Changes to an antibody Fv modelled against the addiction module toxin RelE

The target is the bacterial addiction module toxin RelE.

Target sequence: MYRIEYGKQAIKALRKMPKNMRHRIMEKVNTLASAPFYAANVKKLSGSENVYRLRVADWRIVYIVEDDRLLISIVKIDARGGVYK

Starting Fv, with heavy (H:) and light (L:) chains each numbered sequentially: VH: EVQLQESGPSLVKPSQTLSLTCSVTGDSVTSLSWSWIRKFPGNKLEYMGYINRSGSTYYHPSLKSRISITRDTSKNQHYLQLSSVTTEDTATYYCANRSGEYWGEGTLVTVSA VL: DIVLTQSPATLSVTPGDSVSLSCRASQSVSYRLHWYQQKSHESPRLLIKYELLSISGIPSRFSGSGSGTDFTLSINSVETEDFGMYFCQQLSREPTTFGGGTKLEIK

In silico complex, binder last:
């Protein structure tokens, strides 16, 4: 399984969002540990190897897969804005 | 703990092949992707290429005709070969893993007649 | 090739000062930007990966910021052990490239 690390921007974003959304995002991110490439709501970003985006509601989670070290690095968490369920 | 050590000649003549070895301890040579980087006089760094965990390679386009990166799993080593060297290839050569978290000490190679 | 331009080439400071080192890319870098420190007679040491991520064992006074084409390495309260060369590296597009470096030296 891959290990998961959160960057400072990602931690800050998680701390600012509502608790229920933070828990939902962290649960979805944890599912990446066993299936980082083909999970639902994942899109590979063009222009760089092993950079992916997970969508959870109106939030975007950008992560990098270091297959070299079995590591998933959560680089950025941003709200896309304007999209409500 | 992963440790890397470069070895090979410190002096190579023009037109010869430069051959360097990177010895890996603390992990298997097949567990990571391994790269070679060189630092020219004047502190310019050039990424030369890598060998990934599956054994596939990538080479810098300017070196593609002269470079080979290989590994030997039984010796836990990976290797750089650079053919047809000139004085412009004088540099300190480093082995590292692809993500840049582990580096060898570096070895100065001088190309001189 | 993506060219990384680091500025200033040399930065002279007194221990205790806070400093910022610039790395500018000729094209947008999609998250894969690393920062390294290299002291005299040592190999490079990874400080920050993927623009913002701290490395275990690296002092918290080092931080990365920026996005797109403009990136900054910040050192809060420089210590005497921090003097040396600093390089940025992009891993977003082949060939992977390094910046020309910034020398951090004692004033």
């Amino acid at each position: 399984m891959y290990r998961i690390e959160y960057g400072k921007q990602a931690i800050k974003a998680l701390r600012k969002m509502p608790k229920n959304m933070r828990h939902r995002i962290m649960e979805k991110v944890n599912t990446l540990a066993s299936a980082p490439f083909y999970a639902a709501n994942v899109k590979k970003l063009s222009g760089s190897e092993n950079v992916y985006r997970l969508r959870v509601a109106d939030w975007r989670i950008v992560y990098i897969v270091e297959d070299d070290r079995l590591l998933i690095s959560i680089v950025k968490i941003d709200a896309r804005g304007g999209v409500y369920k | 703990e992963v440790q890397l050590q470069e070895s090979g000649p410190s002096l190579v003549k023009p037109s010869q092949t430069l051959s360097l070895t990177c010895s890996v301890t603390g992990d298997s040579v097949t567990s990571l992707s391994w790269s070679w980087i060189r630092k020219f006089p004047g502190n310019k760094l050039e990424y030369m290429g890598y060998i990934n965990r599956s054994g596939s390679t990538y080479y810098h386009p300017s070196l593609k005709s002269r470079i080979s990166i290989t590994r030997d799993t039984s010796k836990n080593q990976h290797y750089l070969q650079l053919s047809s060297v000139t004085t412009e290839d004088t540099a300190t050569y480093y082995c590292a893993n692809r993500s840049g978290e582990y580096w060898g000490e570096g070895t100065l190679v001088t190309v001189s007649a | 090739d993506i060219v990384l331009t680091q500025s200033p080439a040399t930065l002279s400071v007194t221990p205790g000062d806070s400093v910022s080192l610039s790395c500018r890319a000729s094209q947008s870098v999609s998250y894969r930007l690393h920062w390294y420190q290299q002291k005299s007679h040592e190999s490079p040491r990874l400080l920050i990966k993927y623009e913002l991520l701290s490395i275990s064992g690296i002092p918290s006074r080092f931080s990365g910021s920026g996005s797109g084409t403009d990136f900054t390495l910040s050192i809060n309260s420089v210590e005497t052990e921090d003097f040396g060369m600093y390089f940025c590296q992009q891993l977003s597009r082949e060939p992977t490239t390094f910046g020309g470096g910034t020398k951090l030296e004692i004033k």

All structures are computed, and the effect of each change on binding is a prediction, not a measurement.

Mutant 1, with methionine in place of H:Arg53 (CDR-H2) and isoleucine in place of L:Tyr31 (CDR-L1), is predicted to be damaging. Neither it nor the starting Fv can be placed reliably on RelE, so contacts cannot explain the loss. The starting Fv remains the template, the best design so far, on which each new mutant is built.

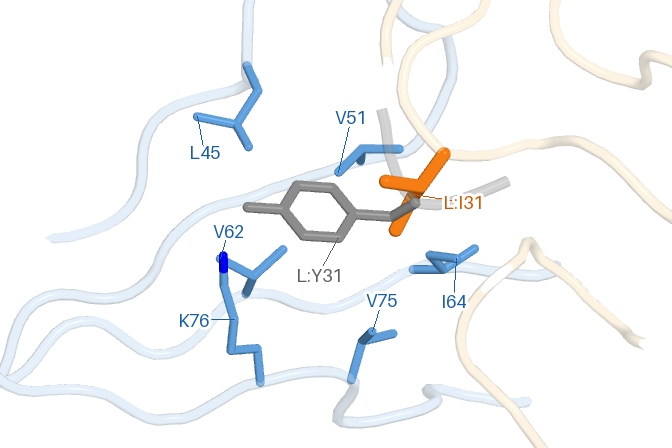
Isoleucine in place of L:Tyr31, with RelE Leu45, Val51, Val62 and Val75; old side chains are gray, new ones orange and target residues blue. Each close-up shows one of several predicted models, with close polar atoms joined by dashes; only those that persist from model to model count as bonds in the text.

Mutant 2 has lysine in place of L:Arg32 (CDR-L1) and methionine in place of L:Leu52 (CDR-L2), and the predicted effect is neutral. The changes preserve positive charge and hydrophobicity, respectively, but the binding mode is still undefined, so this says little about either site. Neither is kept.

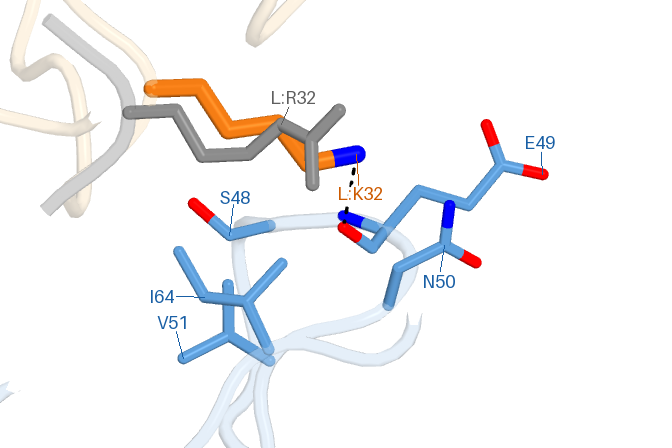
Lysine in place of L:Arg32, with RelE Ser48, Glu49, Asn50 and Val51.

Tyrosine in place of H:Ser99 (CDR-H3), mutant 3, is predicted to be tolerated, with no clear gain. The added aromatic ring does not by itself settle the Fv on the target, and the template stays the same.

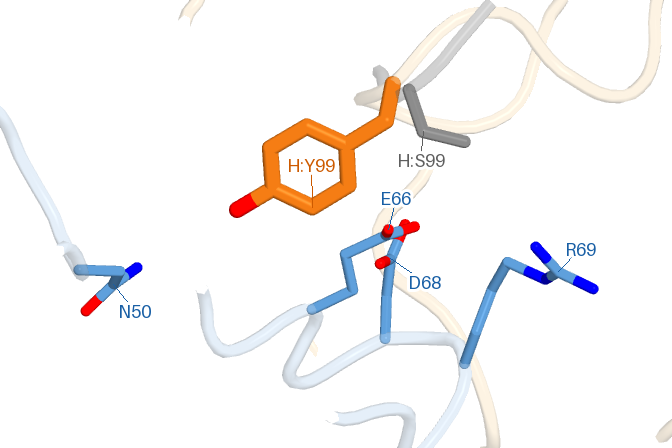
Tyrosine in place of H:Ser99, with RelE Asn50, Glu66, Asp68 and Arg69.

Mutant 4 combines tyrosine in place of H:Ser99 with isoleucine in place of L:Leu91 (CDR-L3) and is predicted to be advantageous. A credible complex now emerges. L:Ile91 hydrogen-bonds through its backbone to RelE Ser48 and rests against Glu49, which H:Tyr99 only grazes. Since the tyrosine alone was neutral, the β-branched isoleucine appears to make the difference, perhaps by shaping its loop, though it may need the tyrosine as a partner. This mutant becomes the template.

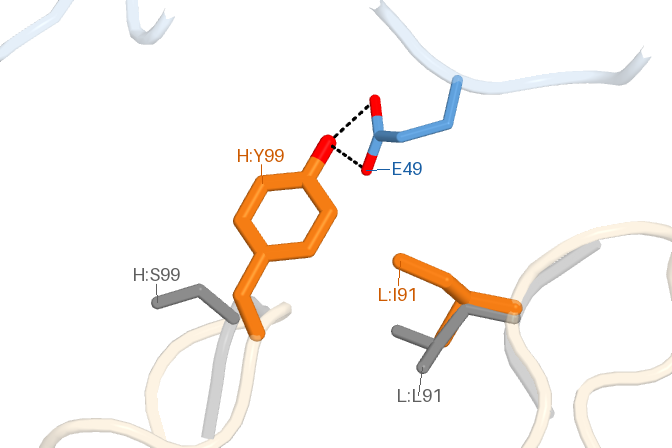
Tyrosine in place of H:Ser99 and isoleucine in place of L:Leu91, with RelE Glu49 and the previous binder superimposed on the new pose.

For mutant 5, with phenylalanine in place of L:Leu52 and arginine in place of L:Ser54, both in CDR-L2, the predicted effect is strongly negative. In the template, the leucine lies against RelE Val75 and the serine brushes Lys8; the mutant has no dependable pose. The ring may crowd the valine, or the arginine may repel the lysine, but the two effects cannot be separated.

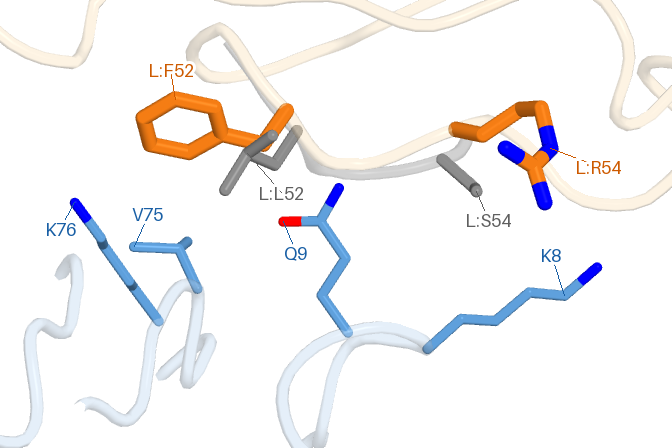
Phenylalanine in place of L:Leu52 and arginine in place of L:Ser54, with RelE Lys8, Gln9, Val75 and Lys76.

Mutant 6, carrying tyrosine in place of L:Arg32 and isoleucine in place of L:Leu53 (CDR-L2), is predicted to be highly damaging. The template's arginine hydrogen-bonds to the backbone of RelE Leu45, Ser46 and Glu49 and packs against Gly47, Glu49 and Val51, while the leucine contacts Val75. The mutant no longer docks convincingly. Tyrosine cannot reproduce the spread of hydrogen-bond donors that arginine offers a loop, although the isoleucine may share the blame.

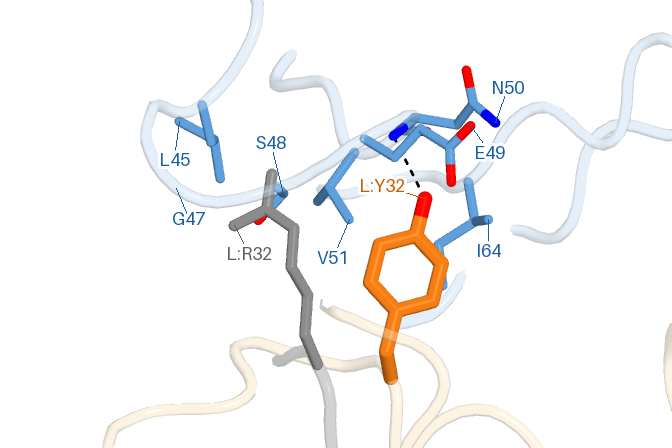
Tyrosine in place of L:Arg32, with RelE Leu45, Gly47, Glu49 and Val51.

Lysine in place of L:Arg32 together with phenylalanine in place of L:Leu52, mutant 7, has a negative predicted effect. The lysine keeps the bond to the RelE Glu49 backbone and reaches Asn50, but gives up the Leu45 and Ser46 backbone. The phenylalanine touches Lys76 as well as Val75. Elsewhere, H:Arg53 gains a bond to the Asp68 backbone and L:Lys49 pairs with Glu5, while H:Leu32 leaves Asp68. The new contacts do not appear to compensate, suggesting that charge alone may not suffice at L:32.

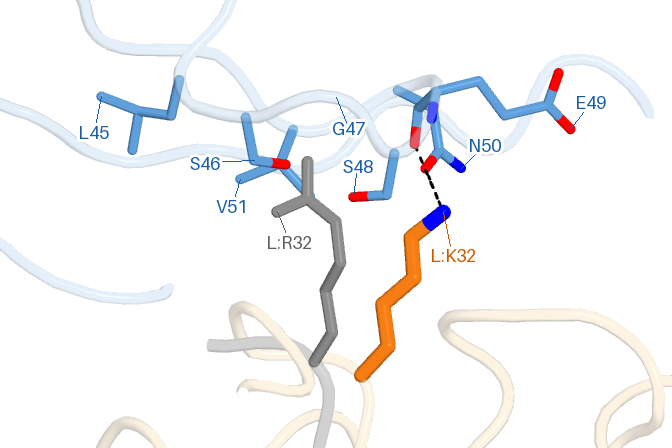
Lysine in place of L:Arg32, with the RelE segment from Leu45 to Val51.

Mutant 8 has only serine in place of L:Leu53, which is predicted to be damaging. The leucine's contact with RelE Val75 gives way to an uncertain binding mode. In this template, a small polar residue probably leaves too little hydrophobic surface against the target strand.

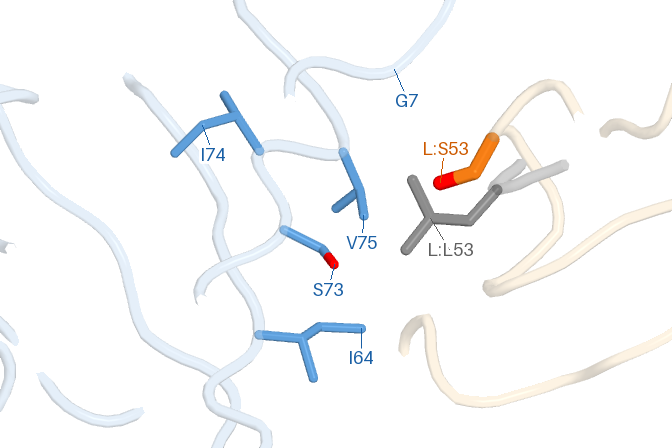
Serine in place of L:Leu53, with RelE Gly7, Ile64, Ile74 and Val75.

With phenylalanine in place of L:Tyr31 and histidine in place of L:Tyr50 (CDR-L2), mutant 9 has a strongly negative predicted effect. In the template, L:Tyr31 covers RelE Leu45 and Val62, and L:Tyr50 lies on Ile64 while hydrogen-bonding to Asn50. No reliable complex remains. One change removes a hydroxyl and the other puts a smaller, more polar ring on a hydrophobic patch; either could be responsible.

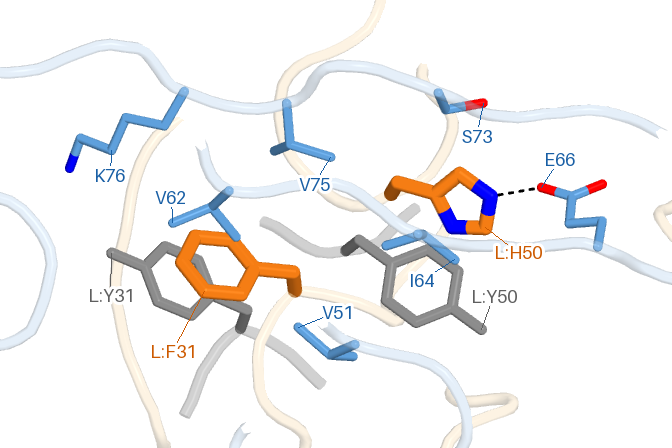
Phenylalanine in place of L:Tyr31 and histidine in place of L:Tyr50, with RelE Val51, Val62, Ile64 and Val75.

Mutant 10 introduces aspartate in place of H:Glu101 (CDR-H3) and histidine in place of L:Lys49 (framework), and is predicted to be severely damaging. The glutamate forms a salt bridge with RelE Arg69 and the lysine with Glu66, although each also sits near the like-charged member of that pair. The mutant's placement is unresolved. Aspartate is shorter and histidine largely uncharged, so both bridges may be compromised.

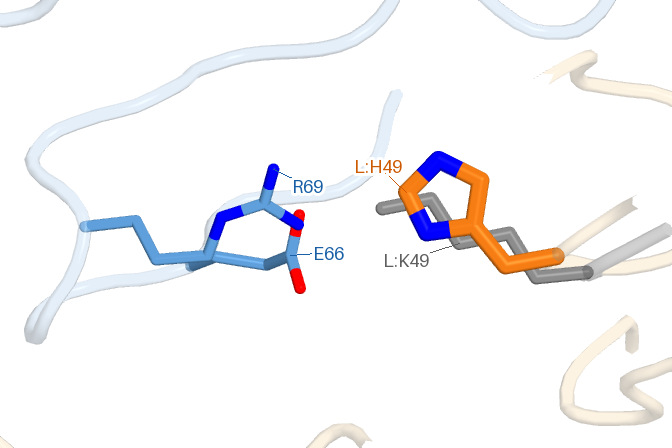
Histidine in place of L:Lys49, with RelE Glu66 and Arg69.

The combination of threonine in place of L:Ser30 (CDR-L1) and glutamine in place of L:Leu52, mutant 11, is predicted to be damaging. The serine's faint contact with RelE Ser46 disappears. The glutamine trades packing on Val75 for a hydrogen bond to its backbone, and L:Arg32 gains a bond to Asn50. Buried hydrogen bonds must repay the cost of shedding water and may be a poor exchange for hydrophobic contact, but the threonine could also account for the loss.

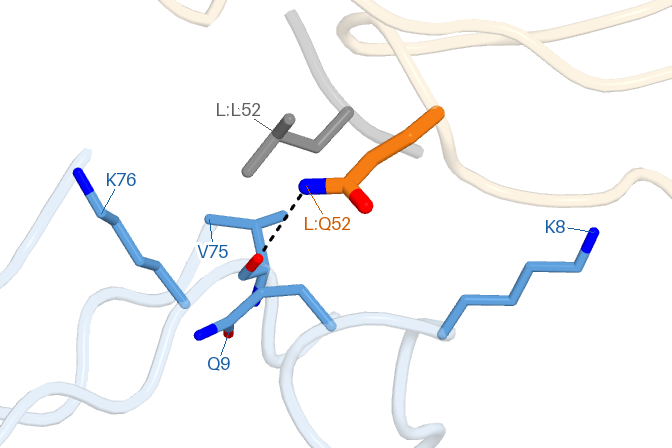
Glutamine in place of L:Leu52, with RelE Lys8, Gln9, Val75 and Lys76.

Mutant 12 has histidine in place of L:Arg32, and the predicted effect is negative. Histidine touches RelE Ser48 and hydrogen-bonds to Asn50, and L:Ser54 moves against Lys8, but the arginine's bonds to the Leu45, Ser46 and Glu49 backbone are gone. This single change supports the inference from the tyrosine and lysine mutants that the target loop favors arginine's reach and guanidinium group.

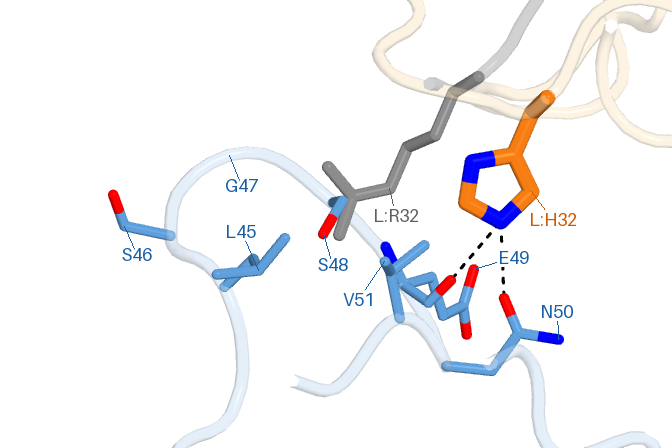
Histidine in place of L:Arg32, with the RelE segment from Leu45 to Val51.

Glutamine in place of L:Ser54, mutant 13, is predicted to be advantageous. Where serine only skims RelE Lys8, glutamine hydrogen-bonds to it. The longer, neutral side chain probably spans the gap without bringing a positive charge near the lysine, as arginine would have done in mutant 5. The change enters the template.

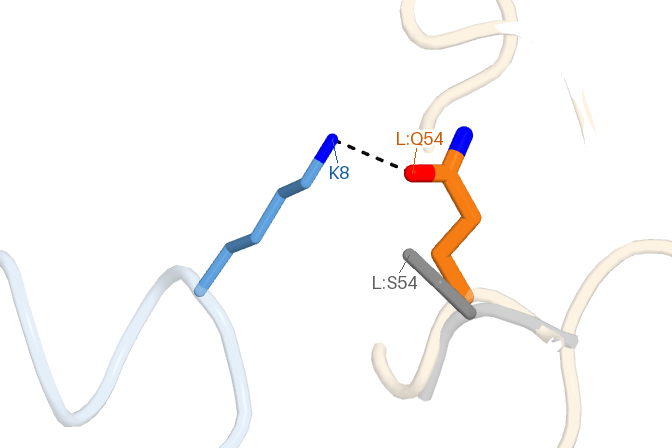
Glutamine in place of L:Ser54, with RelE Lys8.

For threonine in place of L:Ser30 on its own, mutant 14, the predicted effect is negative. Both residues lightly touch RelE Leu45 and Ser46, and threonine also grazes Val51. However, L:Arg32 loses its bond to the Leu45 backbone, L:Tyr50 leaves Val51 and L:Leu53 leaves Ile64. In this setting the extra methyl group seems to shift the interface at the expense of better contacts.

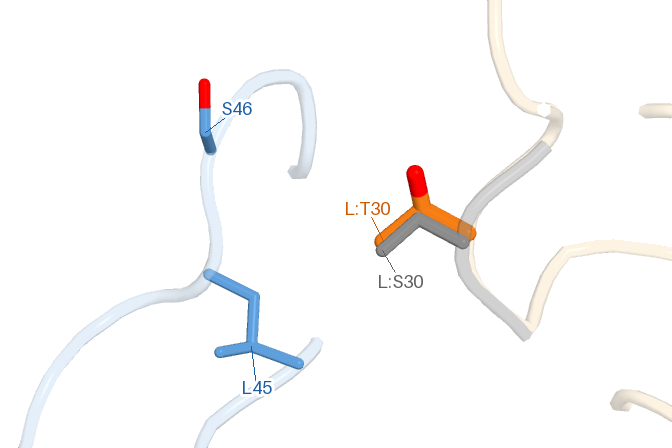
Threonine in place of L:Ser30, with RelE Leu45 and Ser46.

Mutant 15 puts serine in place of L:Leu53 in the current template and is predicted to be highly damaging. The leucine here packs against RelE Ile64 as well as Val75, and without it the Fv again lacks a well-defined position. Its broader hydrophobic contact may explain why the penalty exceeds that of mutant 8.

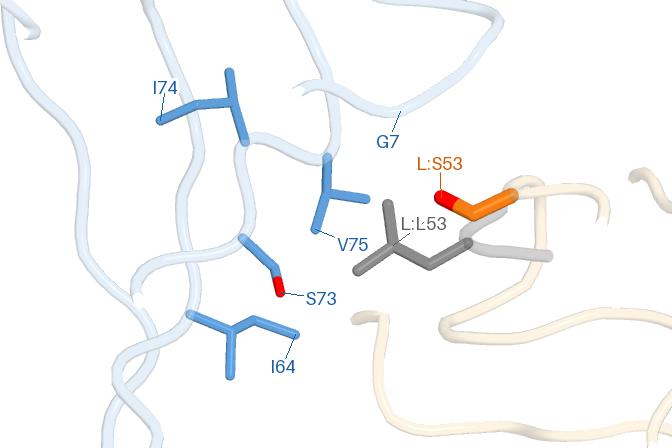
Serine in place of L:Leu53, with RelE Ile64, Ser73, Ile74 and Val75.

Mutant 16 has threonine in place of L:Ser30, isoleucine in place of L:Glu51 (CDR-L2) and serine in place of L:Leu53, and the predicted effect is positive. L:Thr30 now hydrogen-bonds to the RelE Ser46 backbone and, through its own backbone, to Ser48. L:Ser53 only skims Gly7, Ile74 and Val75. H:Ser33 gains a bond to Asp68 and H:Tyr99 packs against Glu66 and Asp68, while L:Arg32 releases the Leu45 backbone and L:Tyr50 loses Asn50 and Val51.

The threonine and serine were each damaging alone, so their value depends on context. Position L:51 has no persistent target contact before or after. Its isoleucine may help reseat the Fv indirectly, but is never tested separately. All three changes are carried forward.

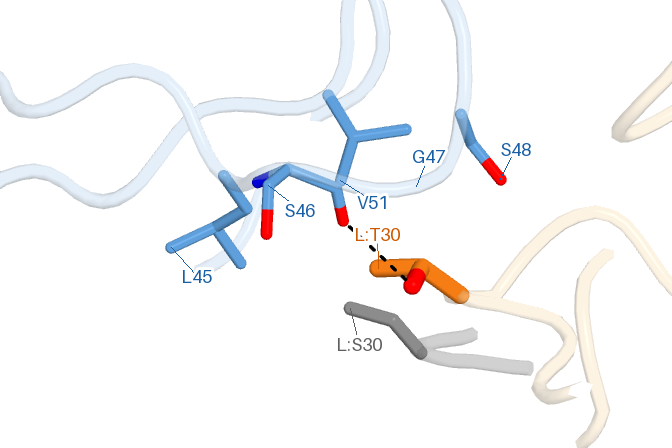
Threonine in place of L:Ser30, with RelE Leu45, Ser46, Gly47, Ser48 and Val51.

Alanine in place of L:Ile55 (CDR-L2) with glutamate in place of L:Ile91, mutant 17, is predicted to be advantageous. Neither position holds a lasting contact with RelE before or after, L:Ile91 having already lost those seen in mutant 4. Framework L:Ser60 gains a backbone hydrogen bond to RelE Lys8, and L:Arg32 moves off Ile64. These shifts do not clearly explain the benefit, which is presumably indirect. Both changes join the template.

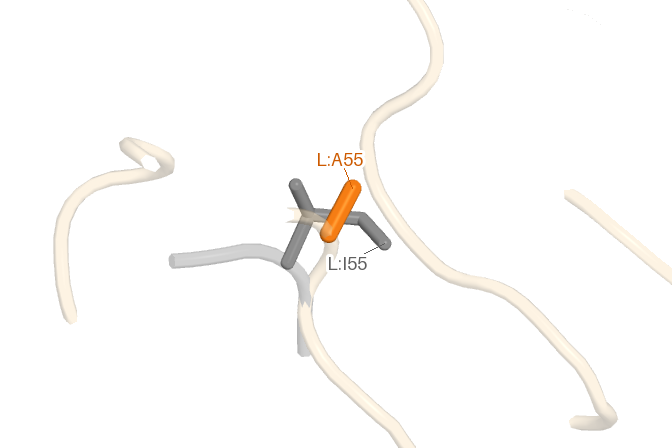
Alanine in place of L:Ile55, with no RelE residue near enough to draw.

Mutant 18, with proline in place of H:Asn97 (CDR-H3), has a strongly negative predicted effect. Either residue makes only glancing contact with RelE Arg69, but H:Tyr99 loses its packing on Glu66 and Arg69, and H:Glu101 approaches the like-charged Glu66. A new H:Ser33 backbone bond to Asp68 and a salt bridge from L:Lys49 to Glu66 do not compensate. Proline restricts the backbone and lacks an amide hydrogen, so it probably distorts the loop.

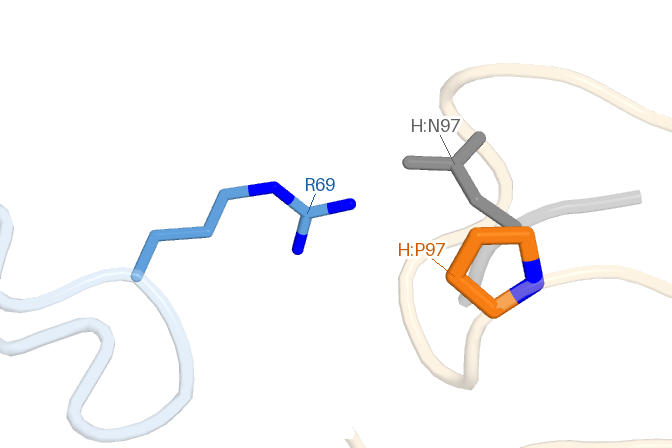
Proline in place of H:Asn97, with RelE Arg69.

The best design overall is mutant 17, which has a confidently modelled interface and is predicted to bind far better than the starting Fv. It carries H:Tyr99, L:Thr30, L:Ile51, L:Ser53, L:Gln54, L:Ala55 and L:Glu91.

Final sequence: VH: EVQLQESGPSLVKPSQTLSLTCSVTGDSVTSLSWSWIRKFPGNKLEYMGYINRSGSTYYHPSLKSRISITRDTSKNQHYLQLSSVTTEDTATYYCANRYGEYWGEGTLVTVSA VL: DIVLTQSPATLSVTPGDSVSLSCRASQSVTYRLHWYQQKSHESPRLLIKYILSQASGIPSRFSGSGSGTDFTLSINSVETEDFGMYFCQQESREPTTFGGGTKLEIK

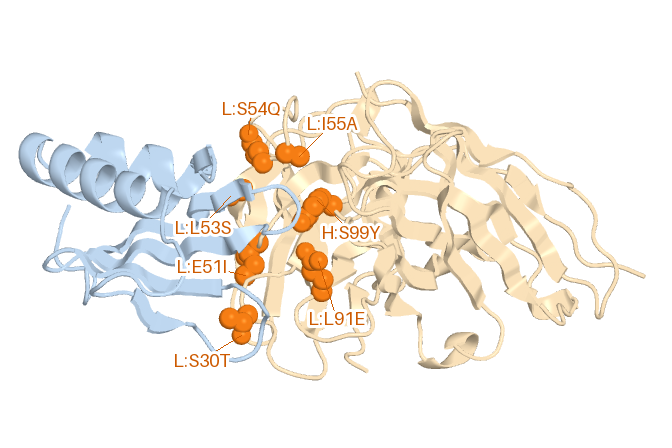
The final complex, with RelE pale blue, the Fv pale orange and side chains that differ from the start as orange spheres.

The predictions favor aromatic and aliphatic cover for RelE's hydrophobic surface. L:Tyr31 lies over Leu45, Val51, Val62, Val75 and Lys76. L:Tyr50 covers Ile64, Ser73 and Val75 and hydrogen-bonds to Glu66, and L:Leu52 rests on Gln9, Val75 and Lys76. These residues were changed only in combination, so their individual importance is inferred.

Around this patch, the models favor polar groups of suitable reach. The RelE loop from Ser46 to Glu49 accepts backbone hydrogen bonds from L:Thr30, L:Arg32 and L:Ser92, with arginine preferred to histidine and probably to lysine or tyrosine at L:32. RelE Lys8 suits neutral glutamine at L:54 and also meets the L:Ser60 backbone. The target's Asp68 takes hydrogen bonds from H:Ser33, H:Arg53 and H:Tyr99. The tyrosine and H:Leu32 pack against RelE Arg69, which pairs with H:Glu101, while L:Lys49 pairs with RelE Glu5.

The predictions argue against proline at H:97, against weakening the charged residues at H:101 and L:49 together, and against replacing L:Tyr31 and L:Tyr50 together. They favor threonine at L:30 and serine at L:53 only in combination with each other and L:Ile51, a reminder that positions with no direct target contact may decide which side chains suit the interface.